# Varying a minibinder against a Cyanovirin-N domain-containing protein

The target is a Cyanovirin-N domain-containing protein from leotiomyceta.

Target sequence: MSFHLTAESLRLEENHILSAQLRNADGELVDSSIDLNTIIGNVDGRLEWGGQNFSESAEEVQFGIESENDVPVLRALLKKAGEECAAADVNLSERIVNENGAFVFV

Starting minibinder: DRELIAEFERLVKEYTAQIAKMKDLPAKRDYVLRASKTLYDIIAAVKSKKKRKEMRAIQDIFDALYMRLYAEVKELEAQ

Structure prediction before any mutation:
């Protein structure tokens, strides 16, 4: 159940705030946001659910809907040990849903 | 970085020319997405943060086009 299907103006703000107008149970659009820094971290150059503050060690953060699988993808260049970086991505709908007009981490 | 930047510029020209010729909207949408992802991969390999920022501005143009094509195809398929 991909939240972008029930969202308008879906975008990523400040590299870590996922924002949209989400359709609630009554069919009305509600302004909603979730701070991805509260639910995603950087573990050795990989985006990890349940971690924190991924954007503090990320560069080139990008968000978009990928039509091939019709999924909302977060992409980033994540710092590893030393000065090395790794390209990482994650399908945000794996663990984020629209619950009655609110983003919920599940 | 010099070789990566040259490759990026060549690909931007190639993608722009191909996009101008494409008529099939779903195919164009997918091509633009693939182009953007390829450009991102090159950007991610460039060491200079200043150059990466400049290159991202160009990729953003492709992303904006992709988003418009994505919406157009969605609308077409809803009919």
């Amino acid at each position: 159940m991909s939240f972008h299907l029930t969202a308008e103006s879906l975008r990523l703000e400040e590299n870590h705030i996922l924002s949209a107008q989400l359709r609630n149970a009554d069919g009305e659009l509600v302004d909603s946001s979730i701070d991805l820094n509260t639910i995603i971290g950087n573990v050795d150059g990989r985006l990890e659910w349940g971690g924190q503050n991924f954007s503090e060690s990320a560069e080139e953060v990008q968000f978009g809907i990928e039509s091939e699988n019709d999924v909302p993808v977060l992409r980033a260049l994540l710092k590893k040990a030393g000065e090395e970086c790794a390209a990482a991505d994650v399908n945000l709908s794996e663990r984020i849903v629209n619950e009655n007009g609110a983003f919920v981490f599940v | 970085d010099r070789e990566l930047i040259a490759e990026f510029e060549r690909l931007v020209k190639e993608y722009t020319a191909q996009i101008a010729k494409m008529k099939d909207l779903p195919a164009k949408r997918d091509y633009v997405l693939r182009a953007s992802k390829t450009l991102y991969d090159i950007i991610a390999a460039v060491k200079s943060k200043k150059k990466r920022k400049e290159m991202r501005a160009i990729q953003d143009i492709f992303d904006a086009l992709y988003m418009r094509l994505y919406a157009e195809v969605k609308e077409l398929e809803a009919q």

None of these binders has been made or tested, so every structure and binding effect described here is a prediction.

## Charged contacts along the target's E59 to E68 stretch

Basically, K37S+R56K pushes predicted binding sharply downward. In the starting design, binder K37 on helix 2 forms salt bridges with target E66 and E68. Binder R56, on helix 3, pairs with target E60 and hydrogen bonds to the backbone of E60 and V61. Serine removes a charge and lysine offers fewer hydrogen-bond donors, so either could be why the variant has no reliable pose.

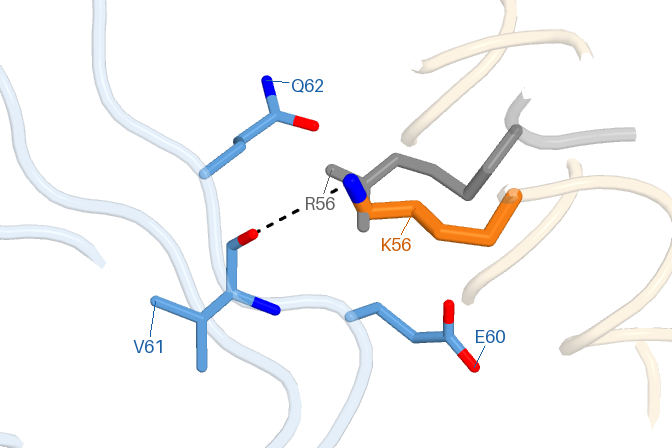
R56K beside target E60, V61 and Q62, with the old side chain in gray, the new one in orange and target residues in blue. In every panel, a dashed line is a polar contact in that particular model; the description keeps to bonds found in a majority of the models.

Now, when it comes to R52K+Y66Q, modelled binding gets much worse. On helix 3, binder R52 bridges target E59 and E60 and rests against L77, while binder Y66 lies against target I65 and S67 and hydrogen bonds to both. The variant cannot be placed with confidence, and the two mutations' effects cannot be separated.

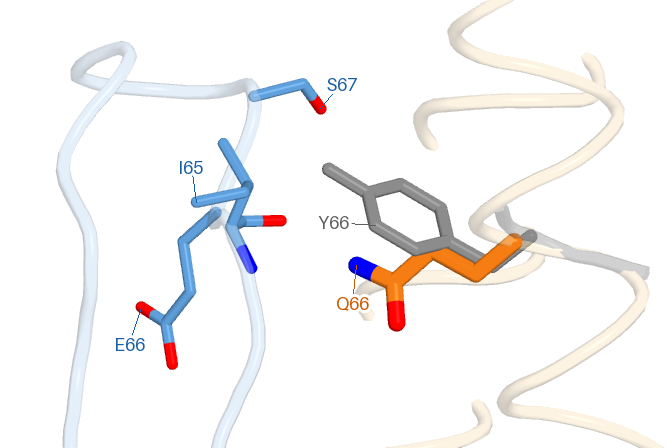
Y66Q laid onto the earlier design's pose, near target I65, E66 and S67.

The interface after R56K alone is predicted to be far less stable. Lysine keeps the positive charge, yet no convincing complex forms. The site probably needs arginine's broad guanidinium group, which can engage the target's E60 carboxylate and the neighboring backbone at once.

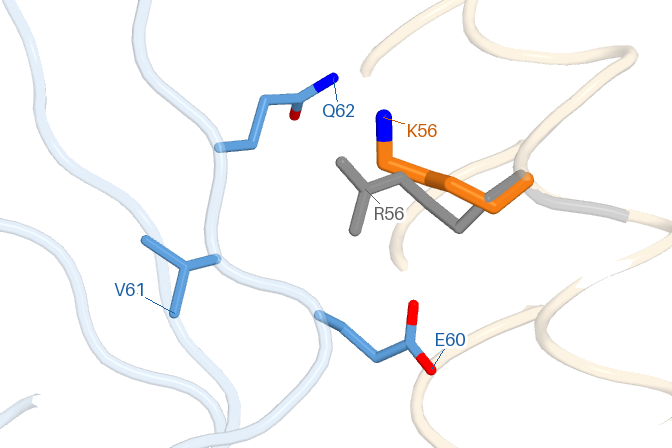
R56K overlaid on the earlier pose, with target E60, V61 and Q62.

The predicted outcome of Y40H+Q59S is a large loss of binding. Binder Y40, on helix 2, nestles among target E60, Q62 and R75 and hydrogen bonds to the backbone of E60 and A76. Binder Q59, on helix 3, hydrogen bonds to target Q62. Both replacements are shorter and may not reach those partners, though the pose is too uncertain to tell.

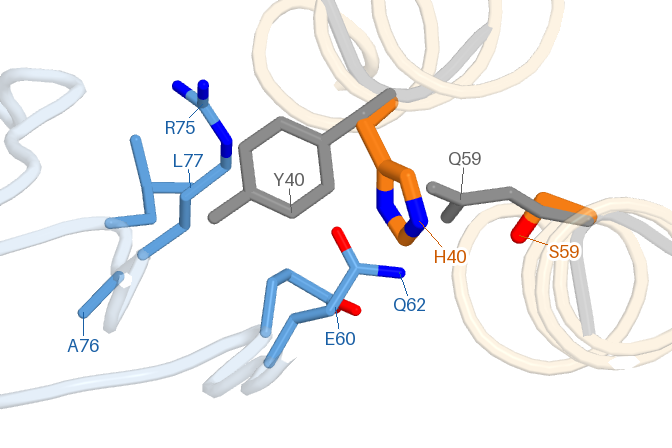
Y40H+Q59S laid onto the earlier pose, among target E60, Q62, R75, A76 and L77.

The computed affinity with R52W trails far behind that of the running best, still the starting design. Tryptophan offers plenty of surface but cannot replace the salt bridges to target E59 and E60. Lost charge, added bulk or both may explain why no clear binding mode emerges.

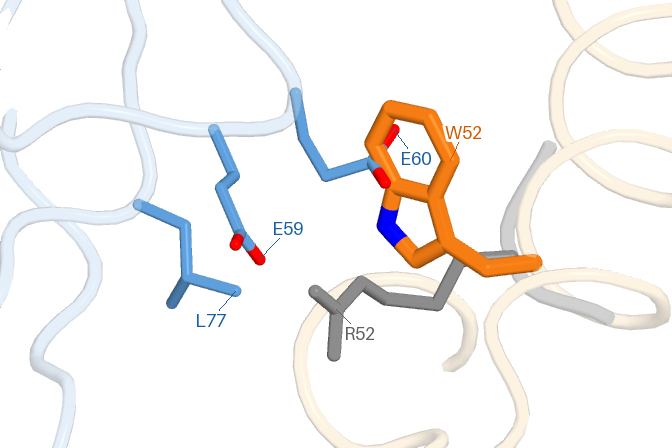
R52W overlaid on the earlier pose, beside target E59, E60 and L77.

## Helix 3 and the surface around target I65

Basically, Y66D+K74R pushes predicted binding upward, and this variant becomes the running best. Binder D66 gives up the tyrosine's hydrogen bonds and only grazes target I65. Near the end of helix 3, binder K74 pairs with target D70, whereas its replacement R74 forms a salt bridge with target E8 and hydrogen bonds to the backbone of L5 and A7.

Elsewhere, binder R29 trades its packing against target S67 for a hydrogen bond to the I65 backbone, and binder M67 settles against that same isoleucine. The new contacts seem to outweigh the lost ones, but neither mutation can take sole credit.

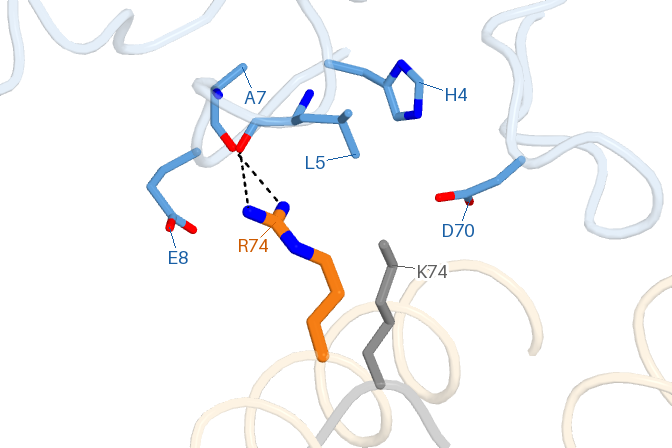
K74R with target H4, L5, A7, E8 and D70.

When it comes to R29Q+M67L, expected binding gets much worse. Both mutations alter the binder's contacts with target I65: the backbone hydrogen bond from R29 on helix 2 and the packing from M67 on helix 3. Glutamine's shorter reach or leucine's branched shape could be responsible, but there is no dependable pose to consult.

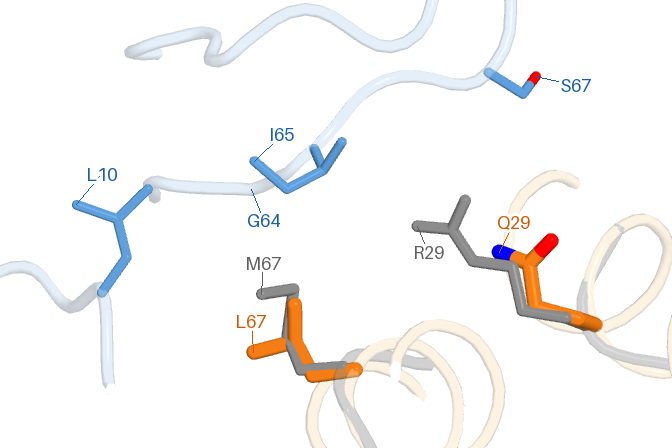
R29Q+M67L near target L10, G64, I65 and S67.

The modelled interface after R56A+D66Q is far less stable, with no well-defined arrangement. Alanine cannot make binder R56's bonds to target E60 and V61, while binder D66 has little contact to lose. Given the earlier result for R56K, position 56 is the likelier cause.

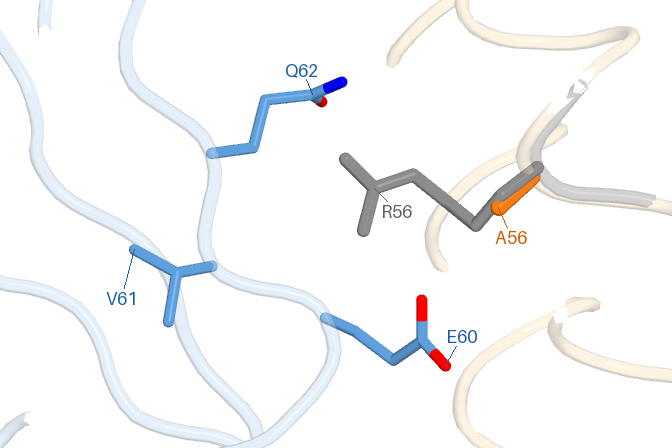
R56A laid onto the earlier pose, with target E60, V61 and Q62.

The outcome of A44G+Y70A is a steep loss of predicted binding. Binder A44, on helix 2, touches target L77, and binder Y70, on helix 3, leans on target I65. Both mutations strip away packing surface, and glycine can also loosen a helix. Any of these effects might explain the unresolved pose.

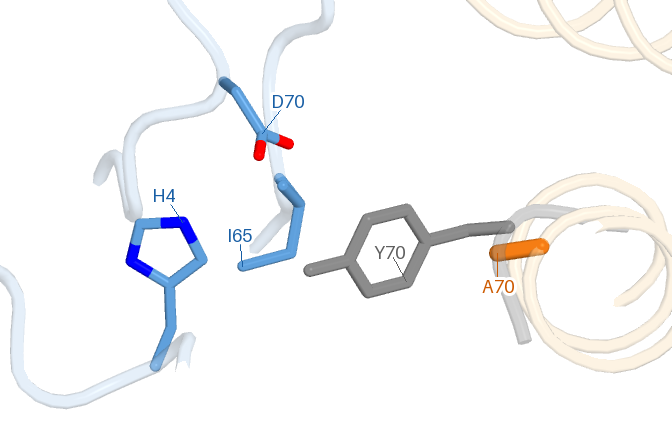
Y70A overlaid on the earlier pose, near target H4, I65 and D70.

The affinity expected from Y70Q alone falls far short of the running best's, and the binder's placement is again uncertain. A flexible, polar glutamine is probably a poor substitute for an aromatic ring against the hydrophobic side chain of target I65.

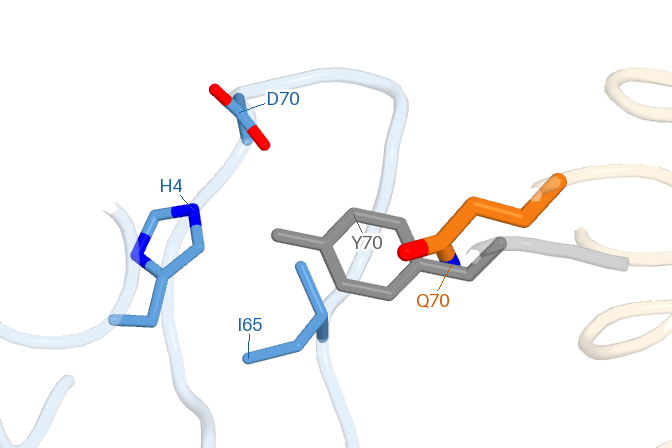
Y70Q beside target H4, I65 and D70.

Basically, R56N+Y70S drives computed binding a long way down and leaves no trustworthy pose. Asparagine lacks the charge and reach that binder R56 brings to target E60, and serine lacks the ring that meets target I65. Both positions have been sensitive on their own, so both may contribute.

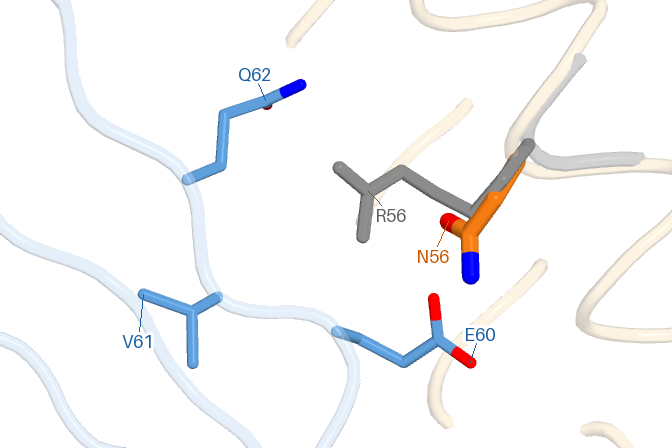
R56N laid onto the earlier pose, beside target E60, V61 and Q62.

Now, with Q59F+R74P, predicted binding gets far worse. Phenylalanine cannot reproduce binder Q59's hydrogen bond to target Q62. Proline forfeits binder R74's links to target L5, A7 and E8 and may distort helix 3. Without a credible complex, the damage cannot be divided between them.

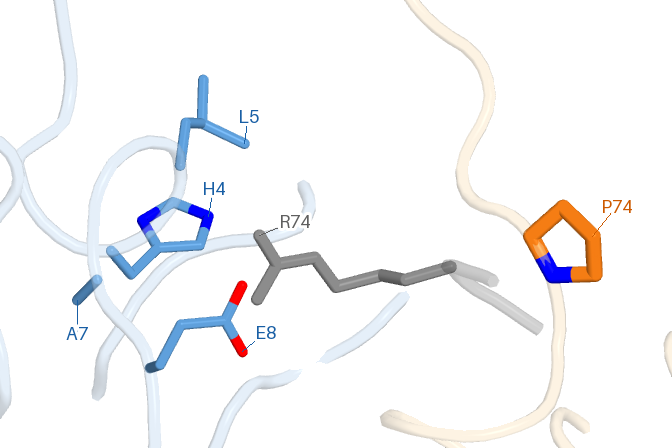
R74P overlaid on the earlier pose, with target H4, L5, A7 and E8.

## Side chains around target I65, E66 and R75

The interface after K37R is predicted to be more stable, so this mutation joins Y66D+K74R in the running best. Just before the change, binder K37 sits near the positive target R75 and no longer makes the salt bridges it has in the starting design. R37 forms a salt bridge with target E66 and lies against both E66 and R75. The like charge is still close, but flat guanidinium groups can stack, which may help arginine tolerate this neighbor.

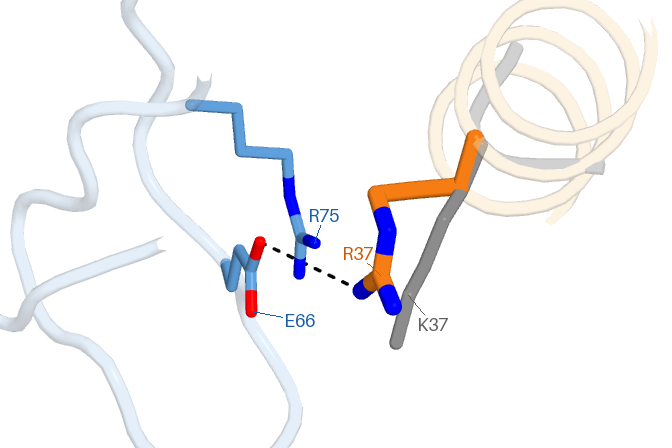
K37R with target E66 and R75.

The outcome of Y70F is a loss of modelled binding. Binder F70 no longer holds steady contact with target I65, and binder R74 loses its hydrogen bond to the target's L5 backbone. The tyrosine hydroxyl may help position this end of the helix, though the contacts don't show how.

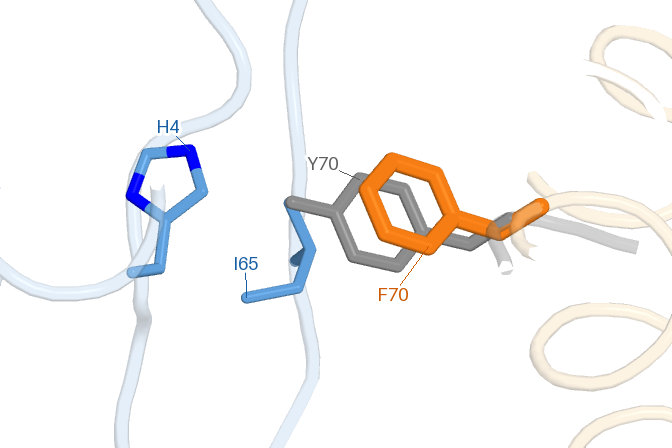
Y70F near target H4 and I65.

The predicted affinity with R34D roughly equals that of the running best, and the mutation is not kept. Neither side chain at this helix 2 position makes lasting contact with the target, which probably explains why reversing the charge matters so little. Binder D30 loses its hydrogen bond to target S67 at no evident cost.

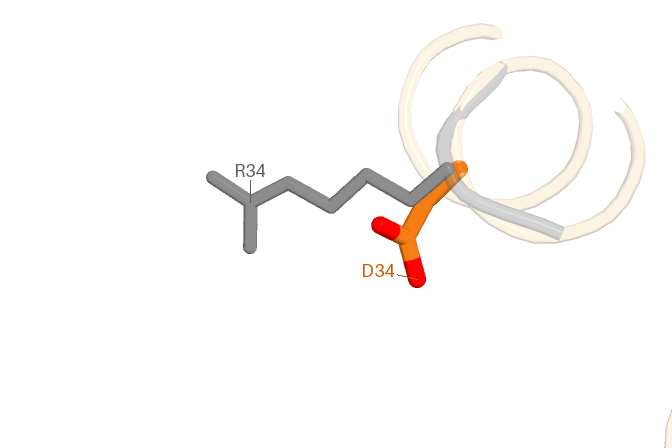
R34D, with no target residue close enough to be drawn.

## The target's loops at E59, E8 and S67

Basically, R52Q sends expected binding sharply downward, and the complex has no settled geometry. Glutamine can hydrogen bond but cannot form salt bridges with target E59 and E60. Since both slim glutamine and bulky tryptophan fare badly here, the missing charge looks like the common cause.

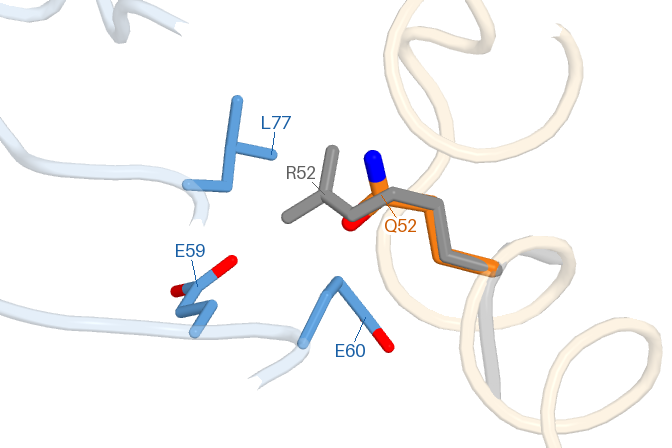
R52Q laid onto the earlier pose, with target E59, E60 and L77.

When it comes to R74S, computed binding gets much worse. Binder R74 reaches target E8 and the backbone of L5 and A7, while the short serine makes no consistent contact. This suggests that the arginine anchors the end of helix 3.

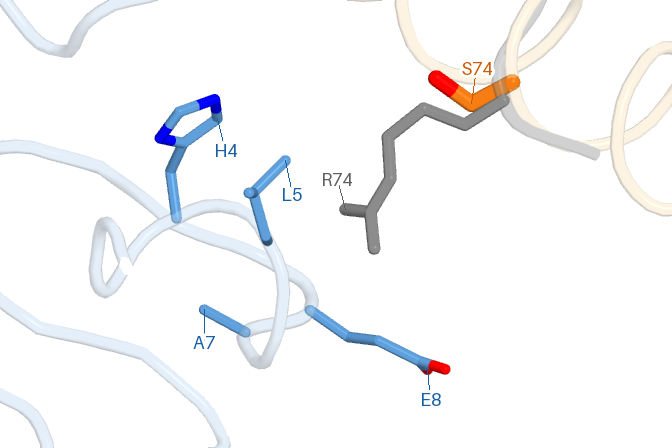
R74S beside target H4, L5, A7 and E8.

The interface after L33N+K49R is predicted to be far more stable, and both mutations enter the running best. On helix 2, binder L33 simply rests against target E66 and S67. N33 keeps that packing and adds hydrogen bonds to the target's I65 and S67 backbone and the S67 side chain. On helix 3, binder R49 retains lysine's packing and salt bridge with target E59, while coming near the like charge of target K79. The new hydrogen bonds are a tempting explanation, but neither mutation is tried alone.

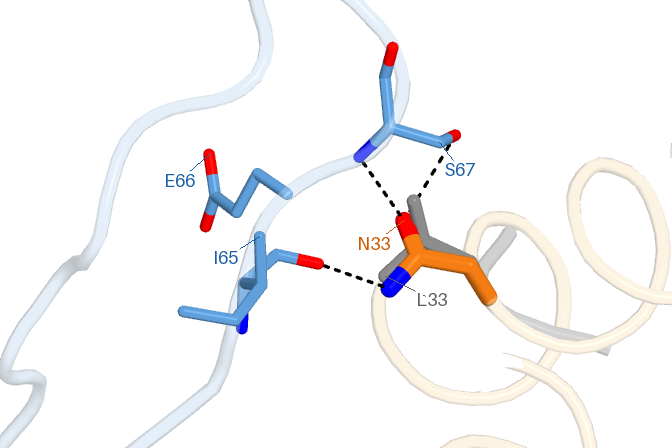
L33N with target I65, E66 and S67.

## What this target wants from a binder

The best design overall carries L33N+K37R+K49R+Y66D+K74R. Its interface is confidently modelled, and its predicted binding is far better than the starting design's.

Final sequence: DRELIAEFERLVKEYTAQIAKMKDLPAKRDYVNRASRTLYDIIAAVKSRKKRKEMRAIQDIFDALDMRLYAEVRELEAQ

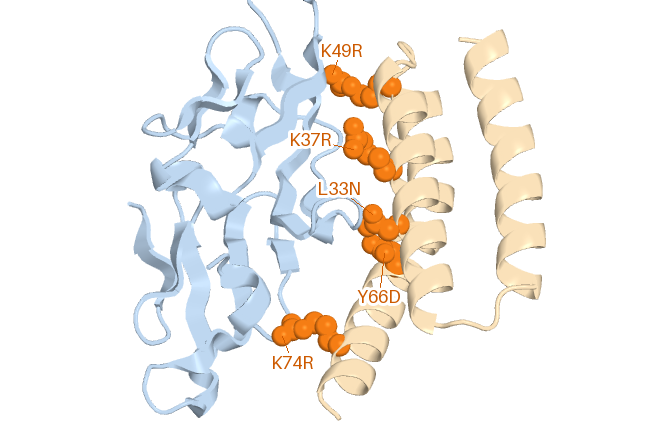
The whole final complex, with the target in pale blue, the binder in pale orange and side chains that differ from the start as orange spheres.

The predictions favor arginines facing the target's glutamates: binder R52 at target E59 and E60, R56 at target E60, R37 at target E66, and R74 at target E8. Charge is only part of it, since R56 and R74 also bond to the target's backbone, and arginine outperforms lysine in direct comparisons at binder positions 37 and 56.

They also favor tyrosine at binder position 70, against target I65, where even phenylalanine falls short. A small hydrogen-bonding amide at binder position 33, beside the target's I65 and S67 backbone, does well together with binder R49 at target E59. Binder R29, Y40 and Q59 supply further hydrogen bonds, though the evidence for them comes only from paired mutations.

The changes to avoid, by these predictions, are neutral replacements for the binder's arginines at 52, 56 and 74, lysine at 56, and trimming the ring or hydroxyl from Y70.